# Nanobody mutants against a putative Se/S carrier protein-like domain

The target is a putative Se/S carrier protein-like domain-containing protein from Bacillota.

Target sequence: MKEKQFGVITFKSTHYAIKGDLIFKEHNINYRTIPTPREITRSCGLAIKFDLEDTDLVRDIIEKNQLTVEGIFKLIKDDQGYKAEKLN

Starting nanobody, numbered sequentially: QVQLVESGGGLVQPGGSLRLSCAASGINFKLVDVGWYRQAPGKQRELVARSSMTGRIDYADSVKGRFTISRDNDKSTVYLQMNSLKPEDTAVYYCNILTFTVDDDDEYESWGQGTQVTVSS

Predicted structure:
Amino acid sequence: MKEKQFGVITFKSTHYAIKGDLIFKEHNINYRTIPTPREITRSCGLAIKFDLEDTDLVRDIIEKNQLTVEGIFKLIKDDQGYKAEKLN
Amino acid sequence: QVQLVESGGGLVQPGGSLRLSCAASGINFKLVDVGWYRQAPGKQRELVARSSMTGRIDYADSVKGRFTISRDNDKSTVYLQMNSLKPEDTAVYYCNILTFTVDDDDEYESWGQGTQVTVSS
């Protein structure tokens, strides 16, 4: 079976997640605000889902706008469910 | 199981006001987008107002300035205050929630049964 995978940006608080939503809205990329996946142990329940092919663009947007993020992850579905890998 | 219960519909004269409520259960309400849609006889269901989980609010052009959506996450309830009602607002109004489920890589969407709003002189 083909693995399903996507990117997730996590935040330390709802305040930063809201800022992230506003920033990515202005940059016209394919993204969505989601509940933080349970596979990522985090303090904030809001996260941003994005397409992995956009990872470099996402990093540039974060840097240019000085957006505070907690982490950027790749989620990959396998036989046991989703796994999270931190992207750096 | 998610349940959505609408209330507050009814018959009102043009220029009148109604307040719709939608109580949600079975879901973490602060982690969903919530909204109101309406469907008039012979027409497609259309967005009226939406409140995202990040607090962004969108309105259909036809109701902007007259309708106000609000949400109370503590009560798991979304409201629609409808002022300056017109005959064109006559429709069944549906509560909607939308979120994303990682396990299914799918959007999760649920609808209420609807509440009738009739604006007639």

All structures and binding changes here are predictions of a computational model, not measurements.

## CDR3 and CDR2 at the target's strands

With proline in place of Asp104 in CDR3, the modelled interface improves. The starting nanobody has no reliable pose, whereas this mutant settles with Pro104 grazing the target's Phe6 and Lys49. Such light contact explains little, though proline may stiffen the loop. The mutant becomes the parent sequence.

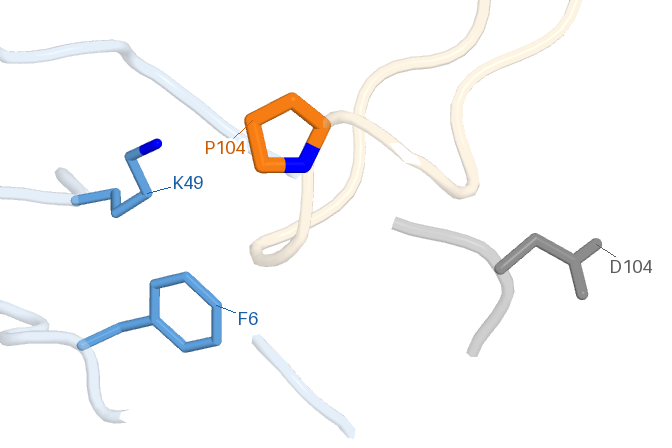
Proline in place of Asp104 near target Phe6 and Lys49, with the old binder laid onto the new pose (old side chain gray, new orange, target residues blue). The close-ups each come from a single predicted structure, whose polar contacts are dashed; the text follows the consensus of the predictions, so the two can differ.

Leucine in place of Thr101 in CDR3 is expected to reduce affinity sharply. Threonine only brushes the target's Ile34, yet the mutant has no dependable pose. The loop may need a smaller or β-branched residue here.

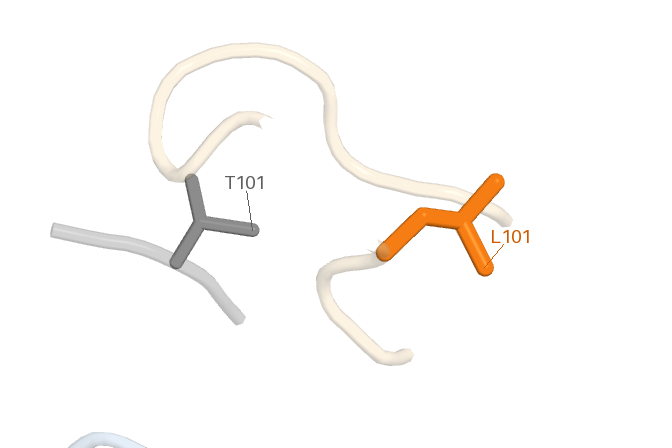
Leucine in place of Thr101, laid onto the earlier pose, with no target residue close enough to draw.

A mutant with leucine in place of Met53 in CDR2 is far less likely to bind, by the model. Methionine rests against the target's Thr33, Ile34, Pro35 and Leu46, and leucine leaves the pose uncertain. Both are hydrophobic, so methionine's flexible, unbranched shape probably matters.

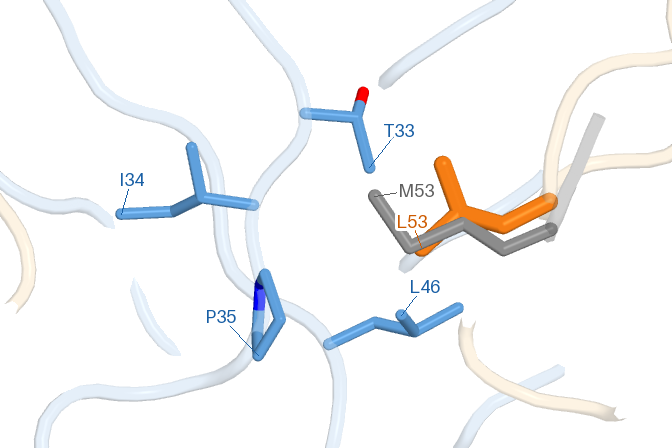
Leucine in place of Met53, with target Thr33, Ile34, Pro35 and Leu46.

Proline in place of Phe100 in CDR3 is expected to enhance affinity. Phenylalanine lies against the target's Arg32, while proline also reaches Ile34 and Pro35, and the binder's Thr54 gains contact with target Ile18. The compact ring may seat the loop more closely on this nonpolar patch. The mutation joins Pro104 in the parent sequence.

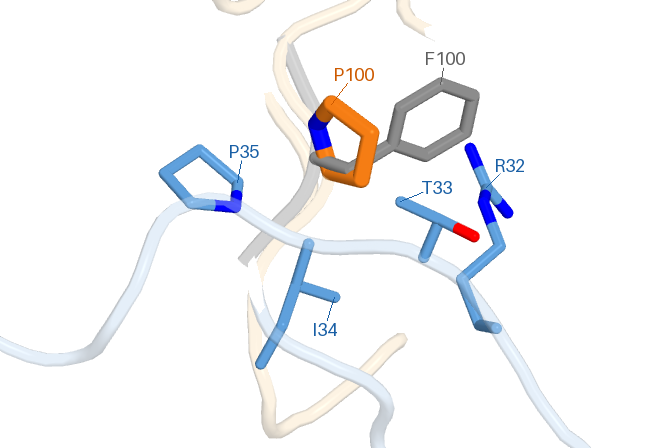
Proline in place of Phe100, with target Arg32, Thr33, Ile34 and Pro35.

The modelled interface deteriorates badly with arginine in place of Val102 in CDR3. Valine nestles among the target's Phe6, Ile34, Lys49, Leu75 and Tyr82. Arginine keeps Phe6 and Tyr82, reaches Pro37, and forms a salt bridge to Glu39 and a backbone hydrogen bond to Lys49, but leaves Ile34 and Leu75. The binder's Asp33 also loses its salt bridge to target Arg32, and Pro100 and Asp103 lose some packing. The new polar bonds apparently cannot repay the loss of a snug hydrophobic fit.

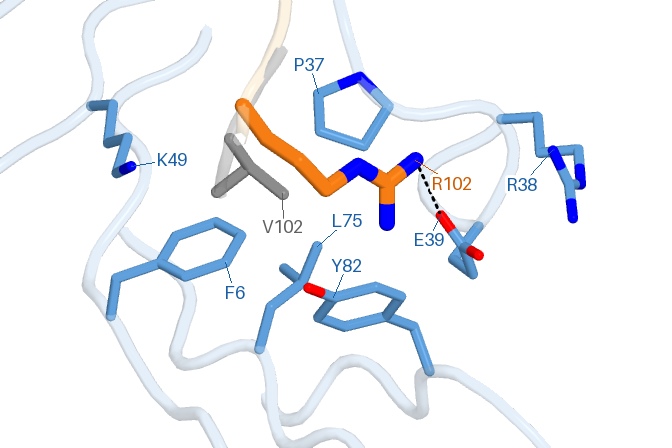
Arginine in place of Val102, with target residues including Phe6, Glu39, Lys49, Leu75 and Tyr82.

## CDR1, CDR2 and the target's helix

Tyrosine in place of Leu31 in CDR1 leaves predicted affinity essentially unchanged. Either side chain covers the target's Pro35 and Leu46, suggesting room for a larger residue, although the binder's Thr54 and Pro100 lose touch with target Ile18 and Pro35, respectively. Leucine stays.

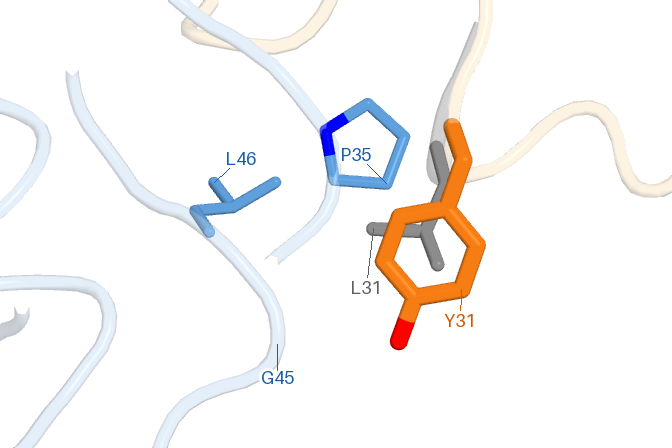
Tyrosine in place of Leu31, with target Pro35, Gly45 and Leu46.

With lysine in place of Arg56 in CDR2, the nanobody is less likely to bind, by the model. Arginine forms a salt bridge with Asp21 on the target's helix and lies along Lys25 despite their like charges. Lysine loses both interactions but remains near the charge of Lys25. Arginine's longer reach and broad guanidinium group seem to matter beyond charge alone.

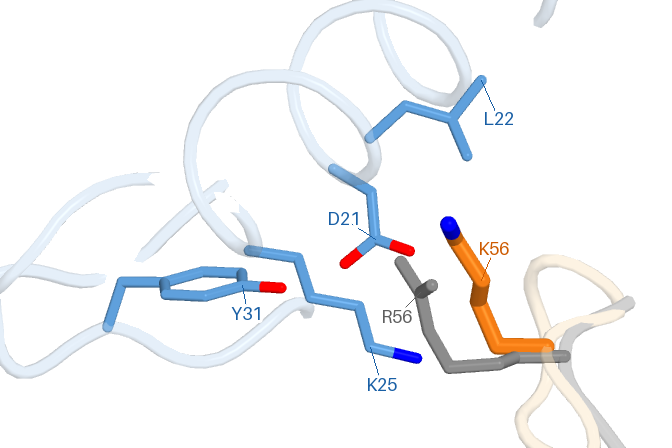
Lysine in place of Arg56, with target Asp21, Leu22, Lys25 and Tyr31.

Phenylalanine in place of Met53 makes the modelled interface deteriorate severely. The ring meets the same target residues as methionine, but the binder's neighboring Thr54 loses its contacts with target Ile18 and Asp21, including the hydrogen bond to Asp21. The rigid ring may push CDR2 off the helix, which, like the leucine result, points to a strict shape requirement.

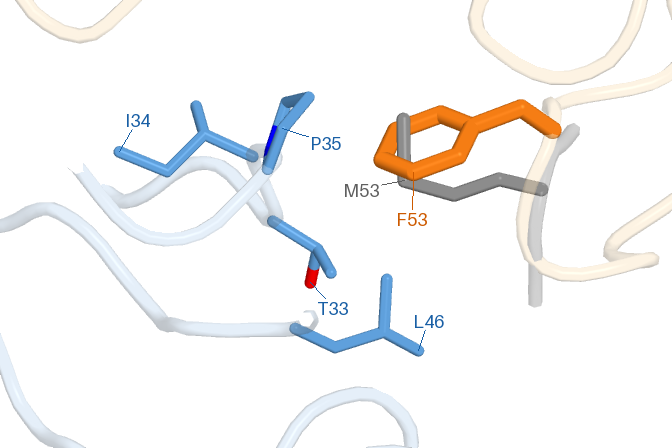
Phenylalanine in place of Met53, with target Thr33, Ile34, Pro35 and Leu46.

## CDR3 and the target's basic residues

The modelled interface holds about level with valine in place of Asp105. A salt bridge to the target's Lys4 gives way to glancing contact with Lys4 and Lys77. That bridge may be dispensable because the binder's Asp103 also pairs with Lys4. The parent sequence keeps aspartate.

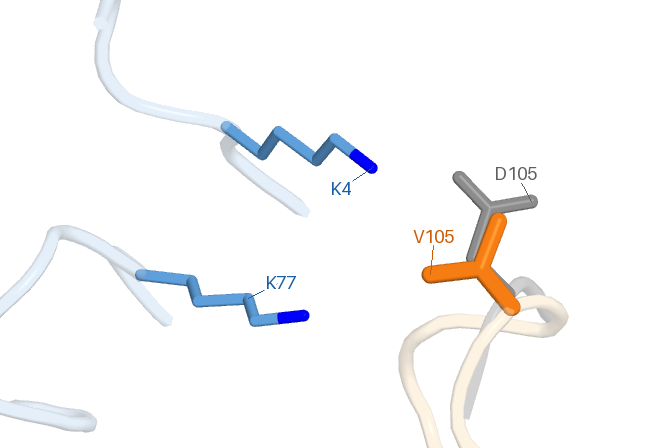
Valine in place of Asp105, with target Lys4 and Lys77.

Valine in place of Pro100 is expected to reduce affinity. It contacts the target's Arg32, Ile34 and Pro35 as proline does, and the binder's Val102 gains a backbone hydrogen bond to target Lys49. In CDR2, however, Met53 slips from target Thr33 and Thr54 from Ile18. Proline's advantage over both valine and phenylalanine may therefore lie in how it constrains the backbone.

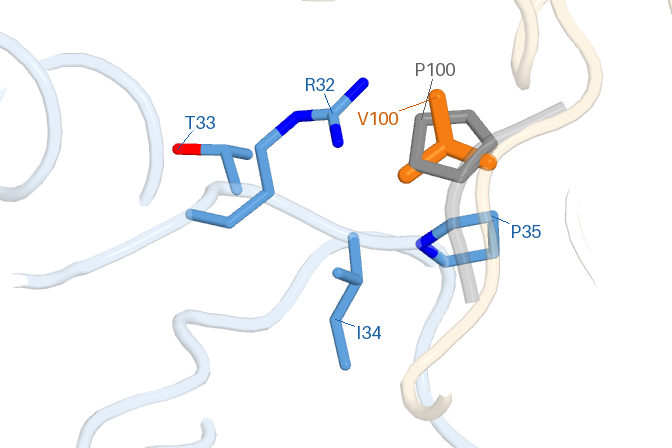
Valine in place of Pro100, with target Arg32, Thr33, Ile34 and Pro35.

Aspartate in place of Pro104, a return to the starting residue, makes no real difference to predicted affinity. Proline's faint contacts are exchanged for salt bridges to the target's Arg32 and Lys49, and the binder's Val102 gains a backbone hydrogen bond to Lys49. With Pro100 now present, the loop may no longer need a second proline, but Pro104 is retained.

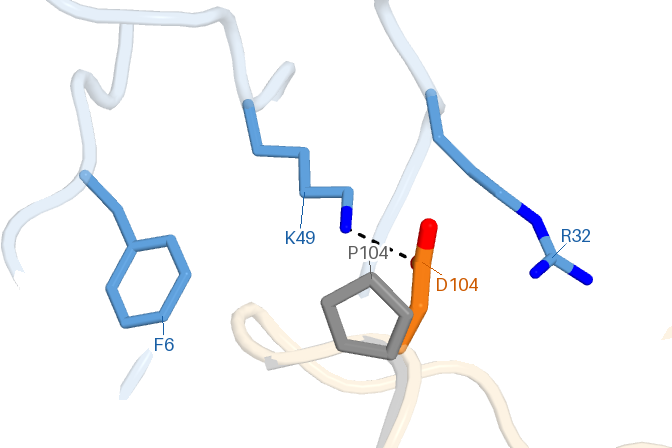
Aspartate in place of Pro104, with target Phe6, Arg32 and Lys49.

By the model, methionine in place of Asp103 makes the nanobody much less likely to bind. Aspartate sits against the target's Lys4, Phe6 and Lys77 and forms salt bridges with both lysines. Methionine keeps that packing and adds Tyr82, but cannot pair with either charge. The binder's Val102 gains a backbone hydrogen bond to target Lys49 but loses Tyr82, and its Asp33 parts from target Arg32. Nonpolar contact appears a poor substitute for charge here.

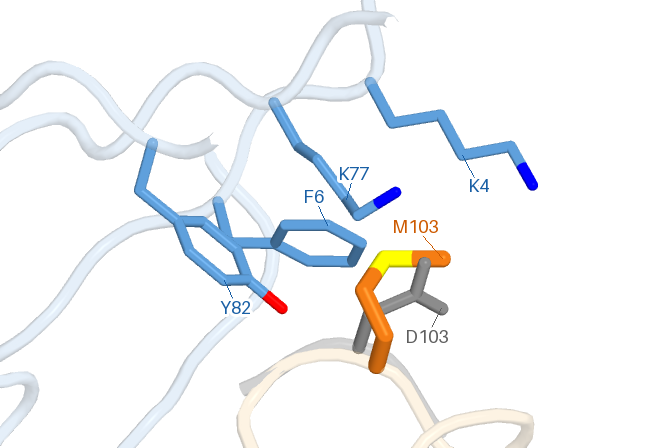
Methionine in place of Asp103, with target Lys4, Phe6, Lys77 and Tyr82.

A large drop in affinity is expected from proline in place of Thr99. Threonine has no consistent contact with the target, so contacts do not explain why the mutant lacks a reliable pose. Proline may distort the base of CDR3.

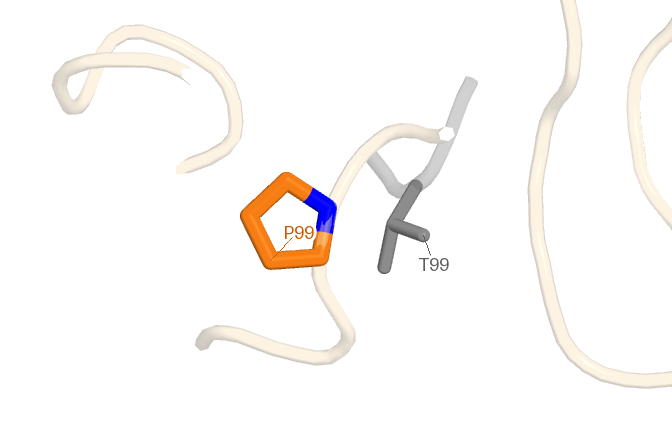
Proline in place of Thr99, with no target residue close enough to draw.

With tyrosine in place of Asp106, the modelled interface deteriorates. Aspartate makes a salt bridge to the target's Lys77 and a hydrogen bond to Tyr82, whereas tyrosine merely skims Lys4 and Lys77. The binder's Asp103 takes over the bond to Tyr82 but loses its own hold on Lys77. Leaving that lysine without either acidic partner is the likely cost.

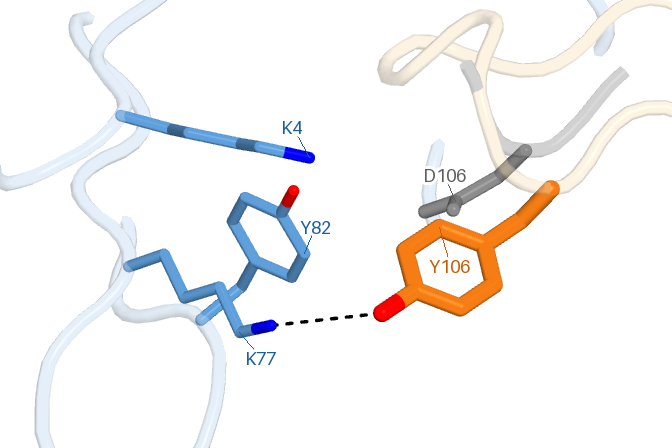
Tyrosine in place of Asp106, with target Lys4, Lys77 and Tyr82.

Serine in place of Asp103 is expected to reduce affinity greatly. Serine touches only the target's Phe6, forfeiting both salt bridges, while the binder's Pro100 and Val102 lose target Pro35 and Ile34, respectively. Since neither a small polar residue nor a long nonpolar one substitutes, the negative charge is probably what counts.

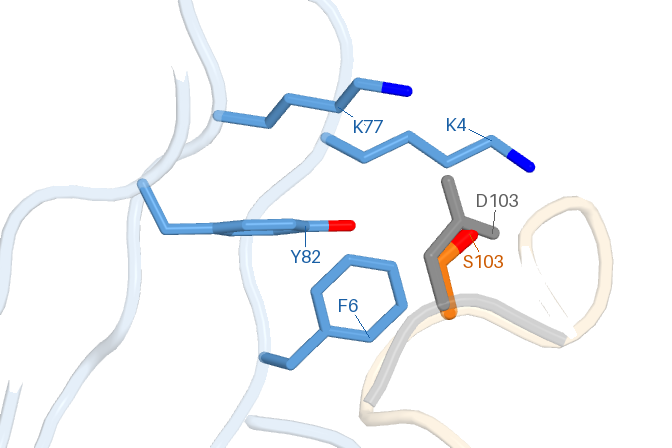
Serine in place of Asp103, with target Lys4, Phe6, Lys77 and Tyr82.

The modelled interface improves with aspartate in place of Glu107. Both acids form a salt bridge with the target's Arg32, but the shorter one may draw the loop closer: the binder's Thr101 gains a backbone hydrogen bond to Arg32, and Pro104 now rests against it. This apparently outweighs the loss of the binder's Asp33 and Pro100 contacts with Arg32 and of Asp103 packing against target Lys77. Asp107 enters the parent sequence.

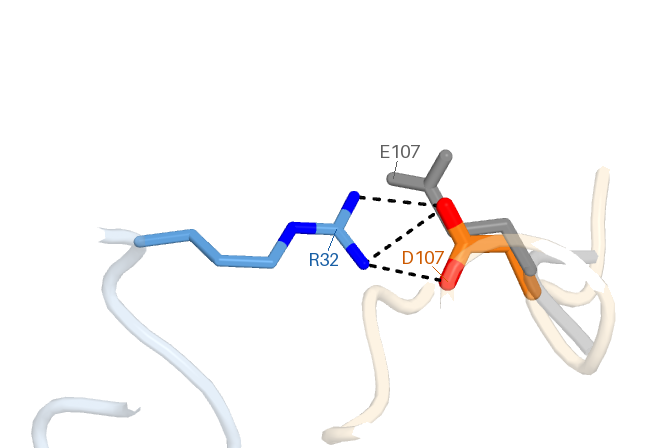
Aspartate in place of Glu107, with target Arg32.

Proline in place of Thr101 leaves the nanobody far less likely to bind, by the model. Threonine's backbone hydrogen bond to the target's Arg32 gives way to an uncertain pose. Proline lacks an amide hydrogen and restricts the backbone, but leucine is also poorly tolerated, so the local loop shape may depend on threonine itself.

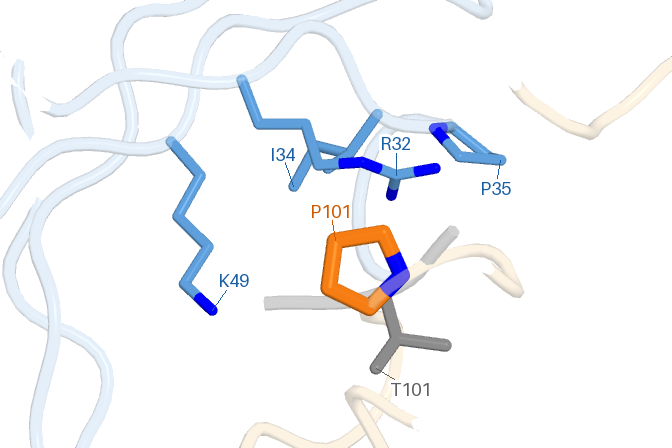
Proline in place of Thr101, with target Arg32, Ile34, Pro35 and Lys49.

## The complex and the target's preferences

The best design carries Pro100, Pro104 and Asp107. It has a confidently predicted interface and is far more likely to bind than the starting nanobody, by the model.

Final sequence: QVQLVESGGGLVQPGGSLRLSCAASGINFKLVDVGWYRQAPGKQRELVARSSMTGRIDYADSVKGRFTISRDNDKSTVYLQMNSLKPEDTAVYYCNILTPTVDPDDDYESWGQGTQVTVSS

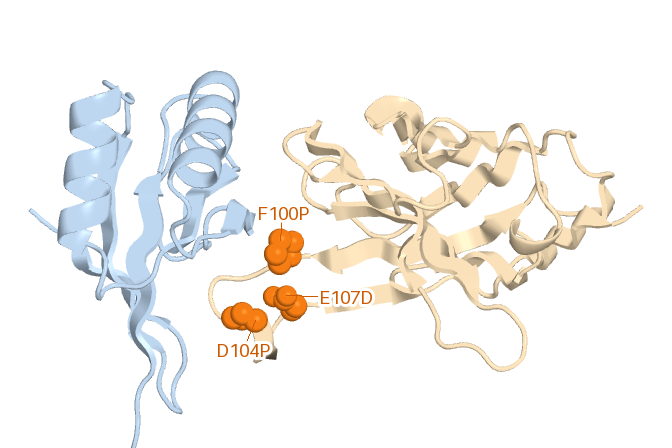
The final complex, with the target pale blue, the binder pale orange and side chains that differ from the start as orange spheres.

The predictions favor closely fitted nonpolar side chains on the target's strands: binder Val102 among Phe6, Ile34, Leu75 and Tyr82, and binder Met53 and Pro100 over Ile34 and Pro35. Around these, they favor matched charges: binder Asp103 for target Lys4 and Lys77, Asp106 for Lys77, and the short Asp107 for Arg32. At the helix, the binder's Arg56 and Thr54 engage target Asp21. Binder positions 31, 104 and 105 tolerate the alternatives tried.

The predictions argue against leucine or phenylalanine at binder position 53, lysine at 56, arginine at 102, and removing the acid at 103 or 106. They also favor keeping Thr99 and Thr101, since proline at either position, or leucine at 101, unsettles the whole pose.